# Designing a minibinder for an ImmA/IrrE family metallo-endopeptidase

Target, an ImmA/IrrE family metallo-endopeptidase: MNVKTLVETYKTANPFTLADNLGIEYHYVDFPDKLKGRIVVDDEEPIILLNESIKETPMKYFVMGHELKHALDHSDLLGYYSLCYGGKGKLEREANDFAEELMYYFQKEIA

Starting binder: QERIKVIRVKDPNGKTVIIIIIEPEIDKDKNIITYRFNGYDKKSSSREKKTSYYKKPLKDLSDVDVEVPLPNGGTARVTIKN

This is the structural model for those sequences.
């Protein structure tokens, strides 16, 4: 699902609100500083994990948007693409592109 | 990254708790390895977490076998193969 469709459907670009509307679980965890966010799968459902260290920073919105793309479109494929040449880089570029576009709408929303 | 483990357990009230086991931290100066556990109630809207640590000597190659405290009380036994 693309960014424009999500924003129009749910009337927000806030990635935390979108996750709540989509029924996607997320939690803050104590990660090393180099790890800002991660997606894991439990019982075939994606769970977004965010570093506690970004919780009080505006960076959380971009990181959440990045992980939201993984949760929506990549959770079934993560094991496979991690073994493929260049596959992991492709998924990360898609997640970054999604997050960048989502933040474009979000910045207008909160302006 | 590839070393994040997810363990699902039940607390004493029957609620599903997810325990996240993060890549252990090695302190070569002190010869200690530290494991971090983050537990949370999977369905909780509060998103409250419980963090705990287990330290052992770096040269201790035994499996980790510890009681990890849960966010809503009780503990779960966590075993990590060496």
């Amino acid at each position: 699902m693309n960014v424009k469709t999500l924003v129009e459907t749910y009337k927000t670009a806030n990635p935390f609100t979108l996750a709540d509307n989509l029924g996607i679980e997320y939690h803050y965890v104590d990660f090393p500083d180099k790890l800002k966010g991660r997606i894991v799968v439990d019982d075939e459902e994606p769970i977004i994990l965010l570093n506690e260290s970004i919780k009080e920073t505006p960076m959380k919105y971009f990181v959440m948007g990045h992980e939201l793309k993984h949760a929506l479109d990549h959770s079934d494929l993560l094991g496979y693409y991690s073994l493929c040449y260049g596959g992991k880089g492709k998924l990360e570029r898609e997640a970054n592109d999604f997050a960048e576009e989502l933040m474009y709408y979000f910045q207008k929303e909160i302006a | 990254q590839e070393r994040i483990k997810v363990i699902r357990v039940k607390d004493p009230n029957g609620k599903t708790v997810i325990i996240i086991i993060i890549e252990p931290e090695i302190d070569k100066d002190k010869n200690i390895i530290t494991y971090r556990f983050n537990g949370y109630d999977k369905k909780s809207s509060s998103r409250e977490k419980k963090t705990s640590y287990y330290k052992k000597p770096l040269k201790d190659l035994s499996d980790v076998d510890v009681e990890v405290p849960l966010p809503n009380g009780g503990t779960a036994r966590v075993t990590i193969k060496n």

All structures and effects described here are computed predictions, not measurements.

## The loop around binder positions 45 to 48, and the N-terminus

The first candidate, S45P, is expected to hurt relative to the starting binder. This loop serine has no stable contact with the target, yet with proline the binder can no longer be placed reliably. Proline restricts the backbone and removes its NH, so the loop's shape may be at issue. The starting binder remains the working design.

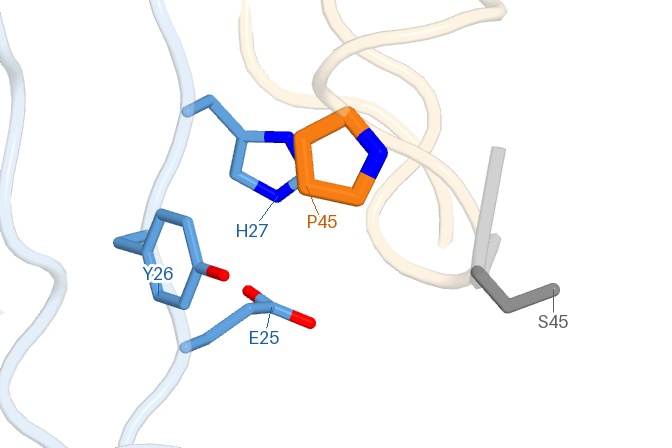
S45P overlaid on the earlier pose, with the old side chain gray, the new one orange and target residues E25, Y26 and H27 blue. Throughout, dashed lines are the polar contacts of just the one model drawn; the text goes by what most predictions agree on, which may be fewer bonds.

Q1D, at the binder's N-terminus, makes essentially no predicted difference. The glutamine rests against target R38, while the shorter aspartate finds no lasting partner, despite a charge that could suit arginine. That contact appears dispensable, and the working design stays as it is.

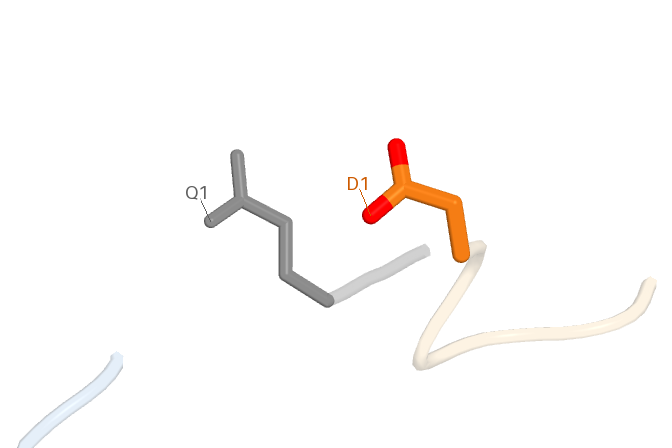
Q1D, with the old binder overlaid on the new pose and no target residue near enough to draw.

Back in the loop, R47F is disfavored by the calculation. The arginine forms a salt bridge with target D20, hydrogen-bonds to the backbone of target Y26 and lies against Y26 and H27. Phenylalanine leaves the binding mode uncertain, plausibly because a ring can offer packing but cannot replace the polar interactions. R47 stays.

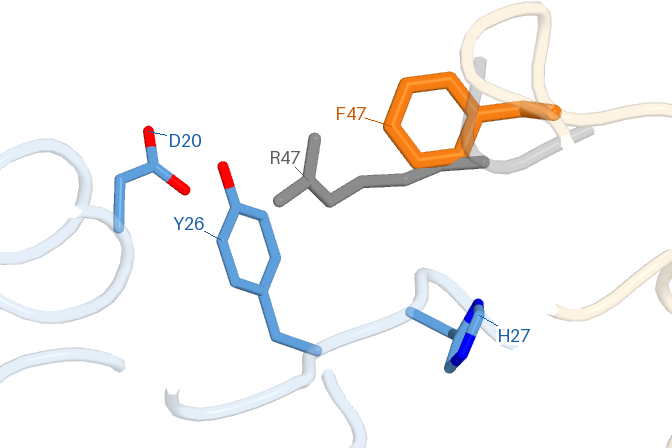
R47F beside target residues D20, Y26 and H27.

Next door, S46D is a predicted gain and becomes part of the working design. Neither serine nor aspartate holds a steady contact with the target, but the binder shifts. On its first strand, I4 picks up target L49, V6 meets target I47, and R8 trades a salt bridge with target D43 for one with target E25. Binder K42 loses its salt bridge to target D42, and binder K49 leaves target Y28. The benefit looks indirect, perhaps through the loop's preferred shape, since aspartate often suits turns.

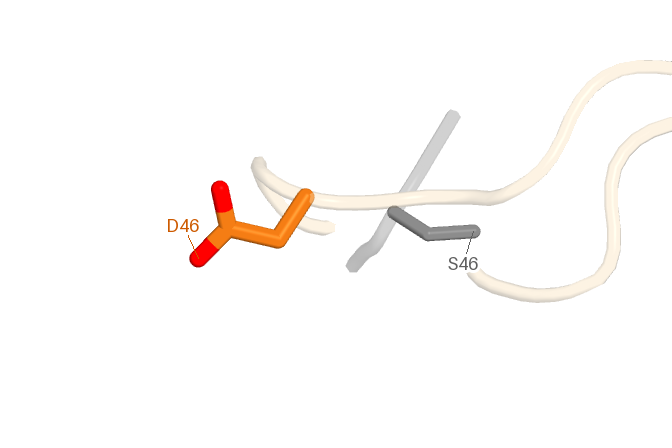
S46D, with no target residue within drawing range.

Tried with D46 in place, S45P gives a large predicted loss. Again the serine has no regular target partner, and again the proline variant has no dependable placement. A similar response in both backgrounds suggests that this loop needs a backbone geometry that proline cannot supply.

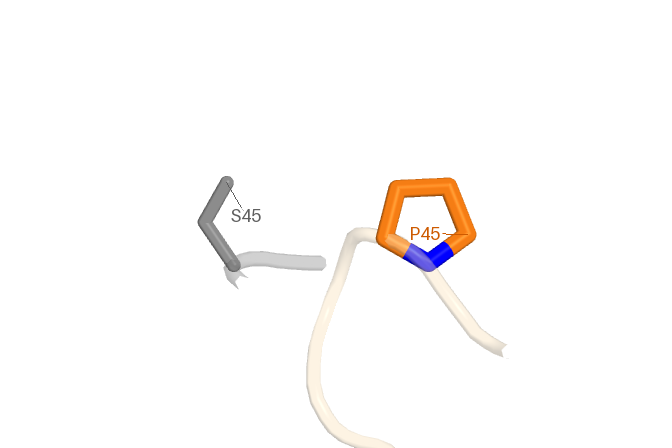
S45P overlaid on the earlier pose, with no target residue close enough to show.

E48L, in the same loop, is expected to hurt. The glutamate makes no persistent contact with the target, so the contacts do not explain why the modelled complex becomes uncertain with leucine. The working design keeps E48.

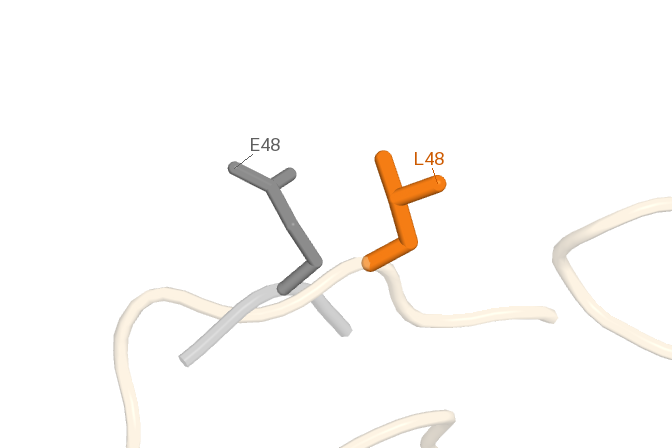
E48L, with no target residue near enough to appear.

## Around target P32 and the acidic side chains

The calculation strongly disfavors E23K, a charge reversal in another binder loop. The glutamate only grazes target P32, and the lysine variant has no clear binding mode. So faint a contact cannot account for the effect. The target face is rich in acidic residues, but adding positive charge evidently does not guarantee a better prediction.

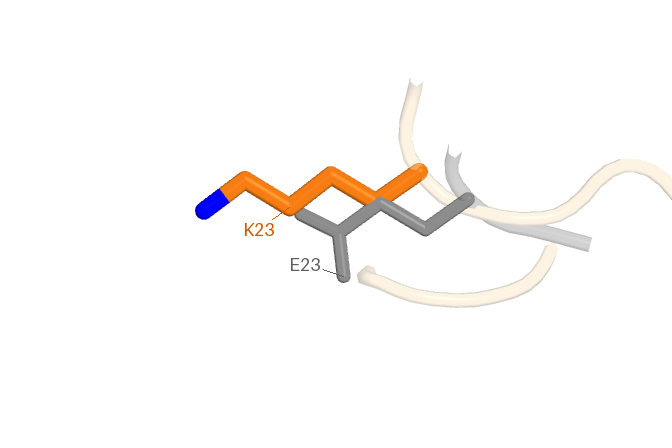
E23K, with no target residue in drawing range.

R8Y, on the binder's first strand, brings a large predicted loss. In the working design, R8 forms salt bridges with target E25 and D42, whereas with tyrosine the binder's position is in doubt. A long, flexible cation can reach between carboxylates, and a neutral, rigid ring is probably a poor stand-in. R8 is retained.

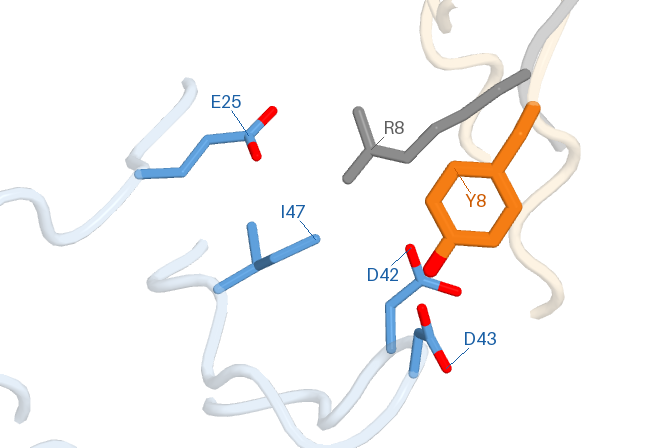
R8Y overlaid on the earlier pose, with target residues E25, D42, D43 and I47.

On the binder's third strand, E25D is disfavored by the calculation. Binder E25 leans on target P32, and the aspartate variant yields no trustworthy arrangement. The charge is unchanged, so the cost may come from shorter reach or from aspartate's weaker preference for strands. The substitution is dropped.

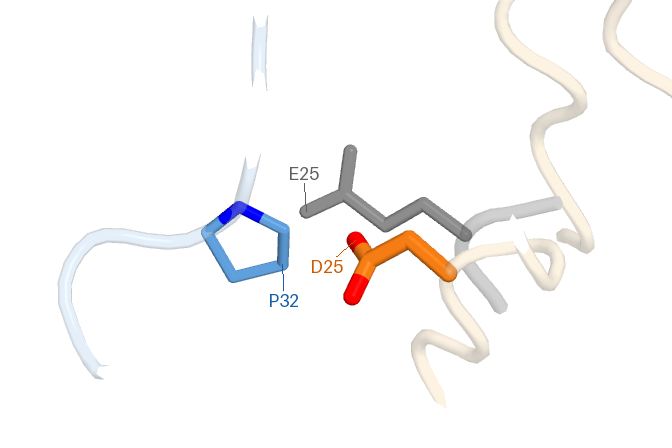
Binder substitution E25D next to target P32.

## Along the target segment from Y26 to D30

R47K is expected to hurt, although it preserves the positive charge. In the current pose the arginine only brushes target Y26 and H27, and lysine does the same. The differences lie elsewhere: the binder moves, separating its V6 from target I47, its R8 from target E25 and its I20 from target H27. Those losses may explain the result, and R47 stays.

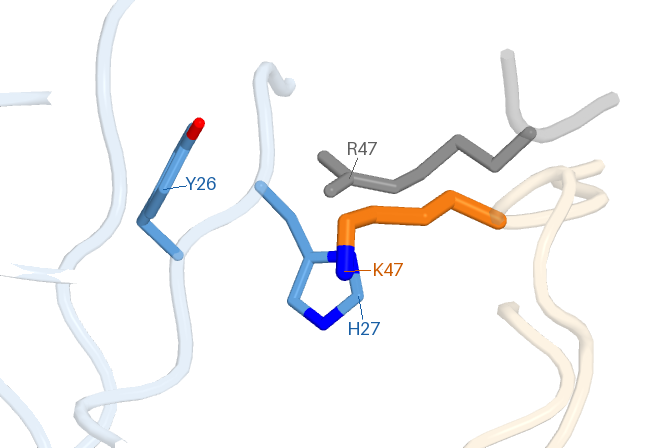
R47K alongside target Y26 and H27.

A large predicted loss follows from Y53L, on the binder's fifth strand. Tyrosine hydrogen-bonds to target D30, which a leucine side chain cannot do, and the variant lacks a well-defined placement. The hydroxyl probably matters, though this candidate also removes the ring and so cannot separate their roles.

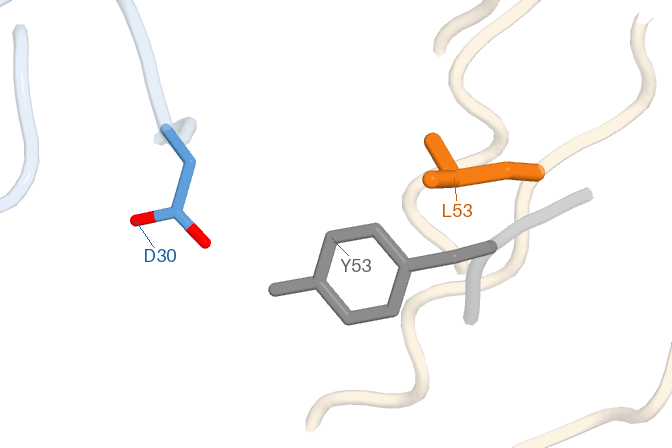
Y53L with target residue D30.

## Where the binder's sheet meets the target's strands

I4R, on the first strand, is strongly disfavored by the calculation. The isoleucine sits against target R38 and L49, and with arginine no convincing complex emerges. A likely reason is that the substitution puts a long, charged side chain against a nonpolar leucine and beside another positive charge.

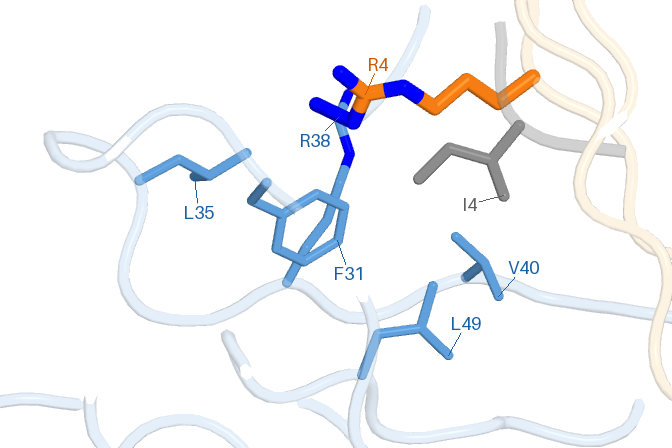
I4R among target residues F31, L35, R38, V40 and L49.

On the fourth strand, Y40Q is expected to hurt badly. Binder Y40 lies against target H27 and hydrogen-bonds to the backbone of target Y28. Glutamine can form hydrogen bonds too, but the prediction no longer settles on a binding mode. It may simply offer too little nonpolar surface for this spot, and it is not adopted.

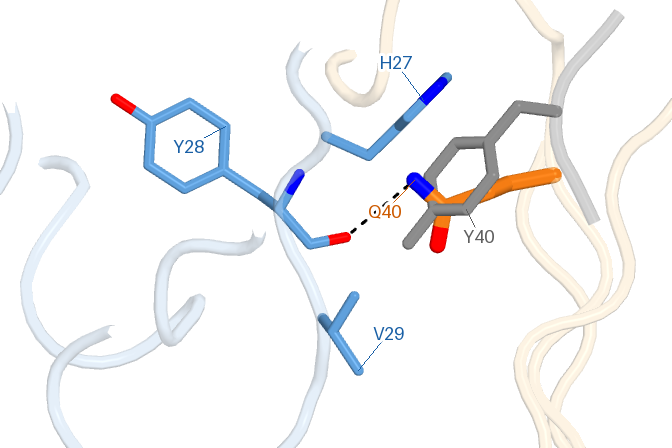
Y40Q near target H27, Y28 and V29.

N38H, on the same face of that strand, produces a large predicted loss. The asparagine makes only glancing contact with target V29 and D30 in the working design, and the histidine variant cannot be positioned with confidence. These light contacts explain little, though a bulkier ring might crowd the approach to the target.

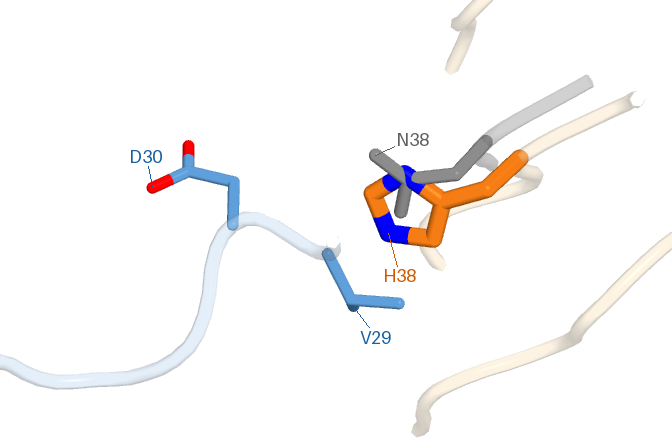
N38H facing target V29 and D30.

The calculation disfavors I4V, which shortens that first-strand side chain by one carbon. Isoleucine reaches target R38 and L49, while valine leaves the complex poorly defined. The penalty is milder than for arginine, suggesting that position 4 needs both nonpolar character and enough length. I4 remains.

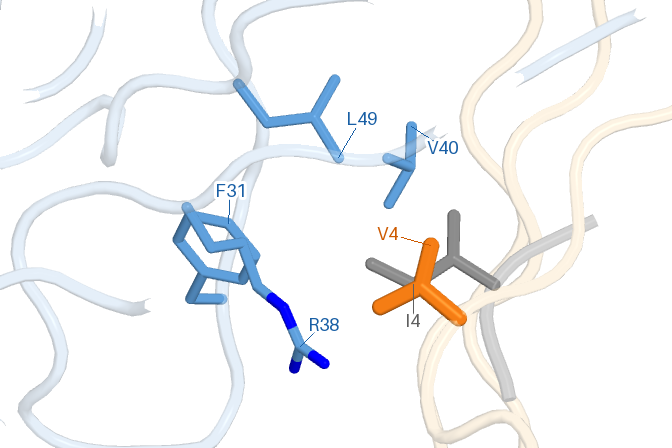
I4V with target residues F31, R38, V40 and L49.

I22K, on the binder's second strand, is expected to hurt a great deal. The isoleucine nestles against target F31 and P32, and the lysine variant has no reliable fit. Those nonpolar rings offer nothing to compensate a charge taken out of water, which probably explains the preference for isoleucine.

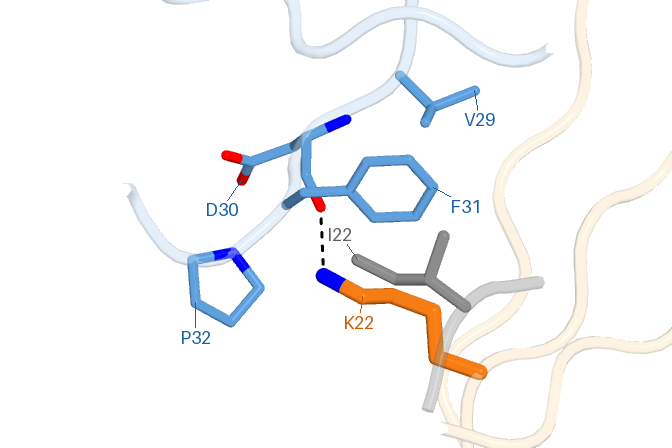
I22K beside target V29, D30, F31 and P32.

Back on the fourth strand, Y40I gives a large predicted gain and joins S46D in the working design. Isoleucine keeps the packing against target H27 and gives up the hydrogen bond to the backbone of target Y28. As the binder resettles, its R8 regains the salt bridge with target D43, its I18 meets target D42 and its I20 meets target F31. In exchange, binder I4 leaves target L49, and binder V6 leaves target D42 and I47.

Read alongside Y40Q, this suggests that nonpolar packing matters more here than the hydrogen bond. A compact, branched side chain that suits a strand may let the whole sheet seat better.

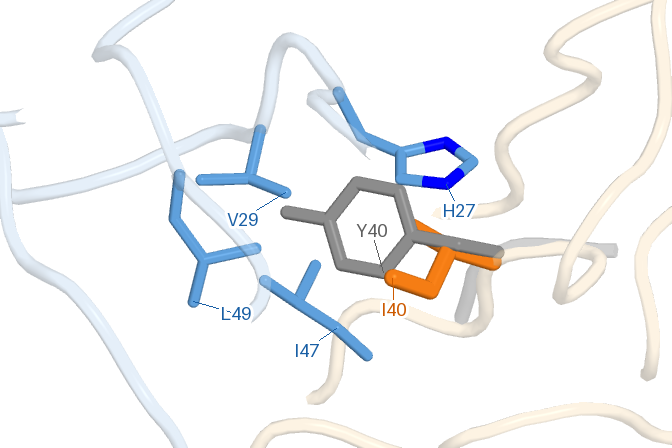
Y40I, with the old binder overlaid on the new pose, near target H27, V29, I47 and L49.

## The binder's N-terminus and the target loop at K34

E2L comes out about even in the calculation. The glutamate forms a salt bridge with target K34, whereas leucine packs against target P32, K34 and L35. Both keep a backbone hydrogen bond to target R38. Elsewhere, binder I4 loses touch with target V40, and binder I20 with target F31. The new packing seems to roughly offset what is lost, and E2 is kept.

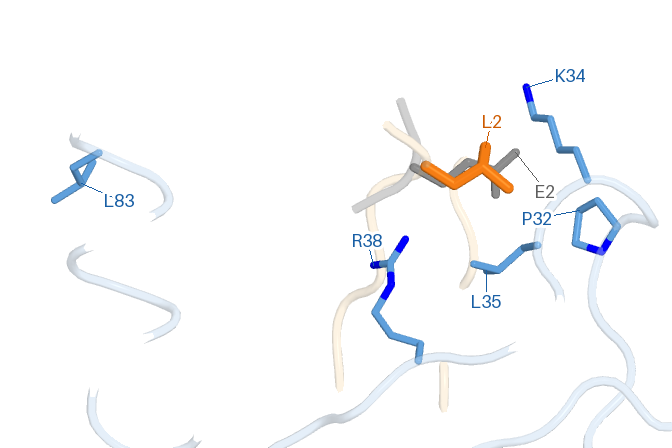
E2L with target residues P32, K34, L35, R38 and L83.

## The interface as a whole

The best design overall carries S46D and Y40I. The calculation strongly favors it over the starting binder, and its interface is predicted with confidence.

Its sequence: QERIKVIRVKDPNGKTVIIIIIEPEIDKDKNIITYRFNGIDKKSSDREKKTSYYKKPLKDLSDVDVEVPLPNGGTARVTIKN

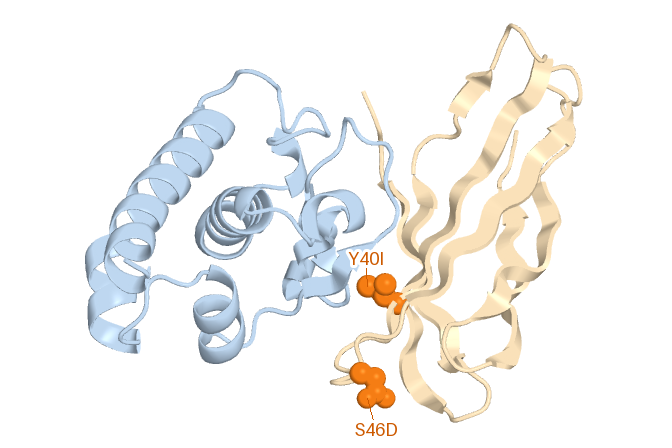
The whole final complex, with the target pale blue, the binder pale orange and the side chains changed by S46D and Y40I as orange spheres.

Against this target, the predictions favor a binder sheet with a nonpolar center of branched side chains. Binder I4 and V6 cover target V40, with I4 also against target R38. Binder I20 and I22 share target F31 and extend to L49 and P32 respectively, while binder I40 sits on target H27. Isoleucine fares best among the residues tried at positions 4, 22 and 40.

Around that center, the modelled interface pairs basic side chains with the target's acidic ones: binder R8 with D42 and D43, R36 with D30, K42 with D42, K43 with E45, R47 with D20 and K49 with E52. Of these binder positions, only 8 and 47 are tested, and arginine is preferred at both. Target D30 also takes hydrogen bonds from binder Y53 and, at its backbone, from binder N38. The calculation favors keeping that tyrosine and that small amide.

The predictions argue against positive charge at binder positions 4 and 22, a shorter side chain at 4, glutamine at 40, histidine at 38, leucine at 53 and aromatic replacements for R8 or R47. The N-terminus tolerates the substitutions tried, but other peripheral positions are sensitive despite little or no contact. There, the calculation favors aspartate at binder position 46, no proline at 45, and glutamate left in place at 23, 25 and 48.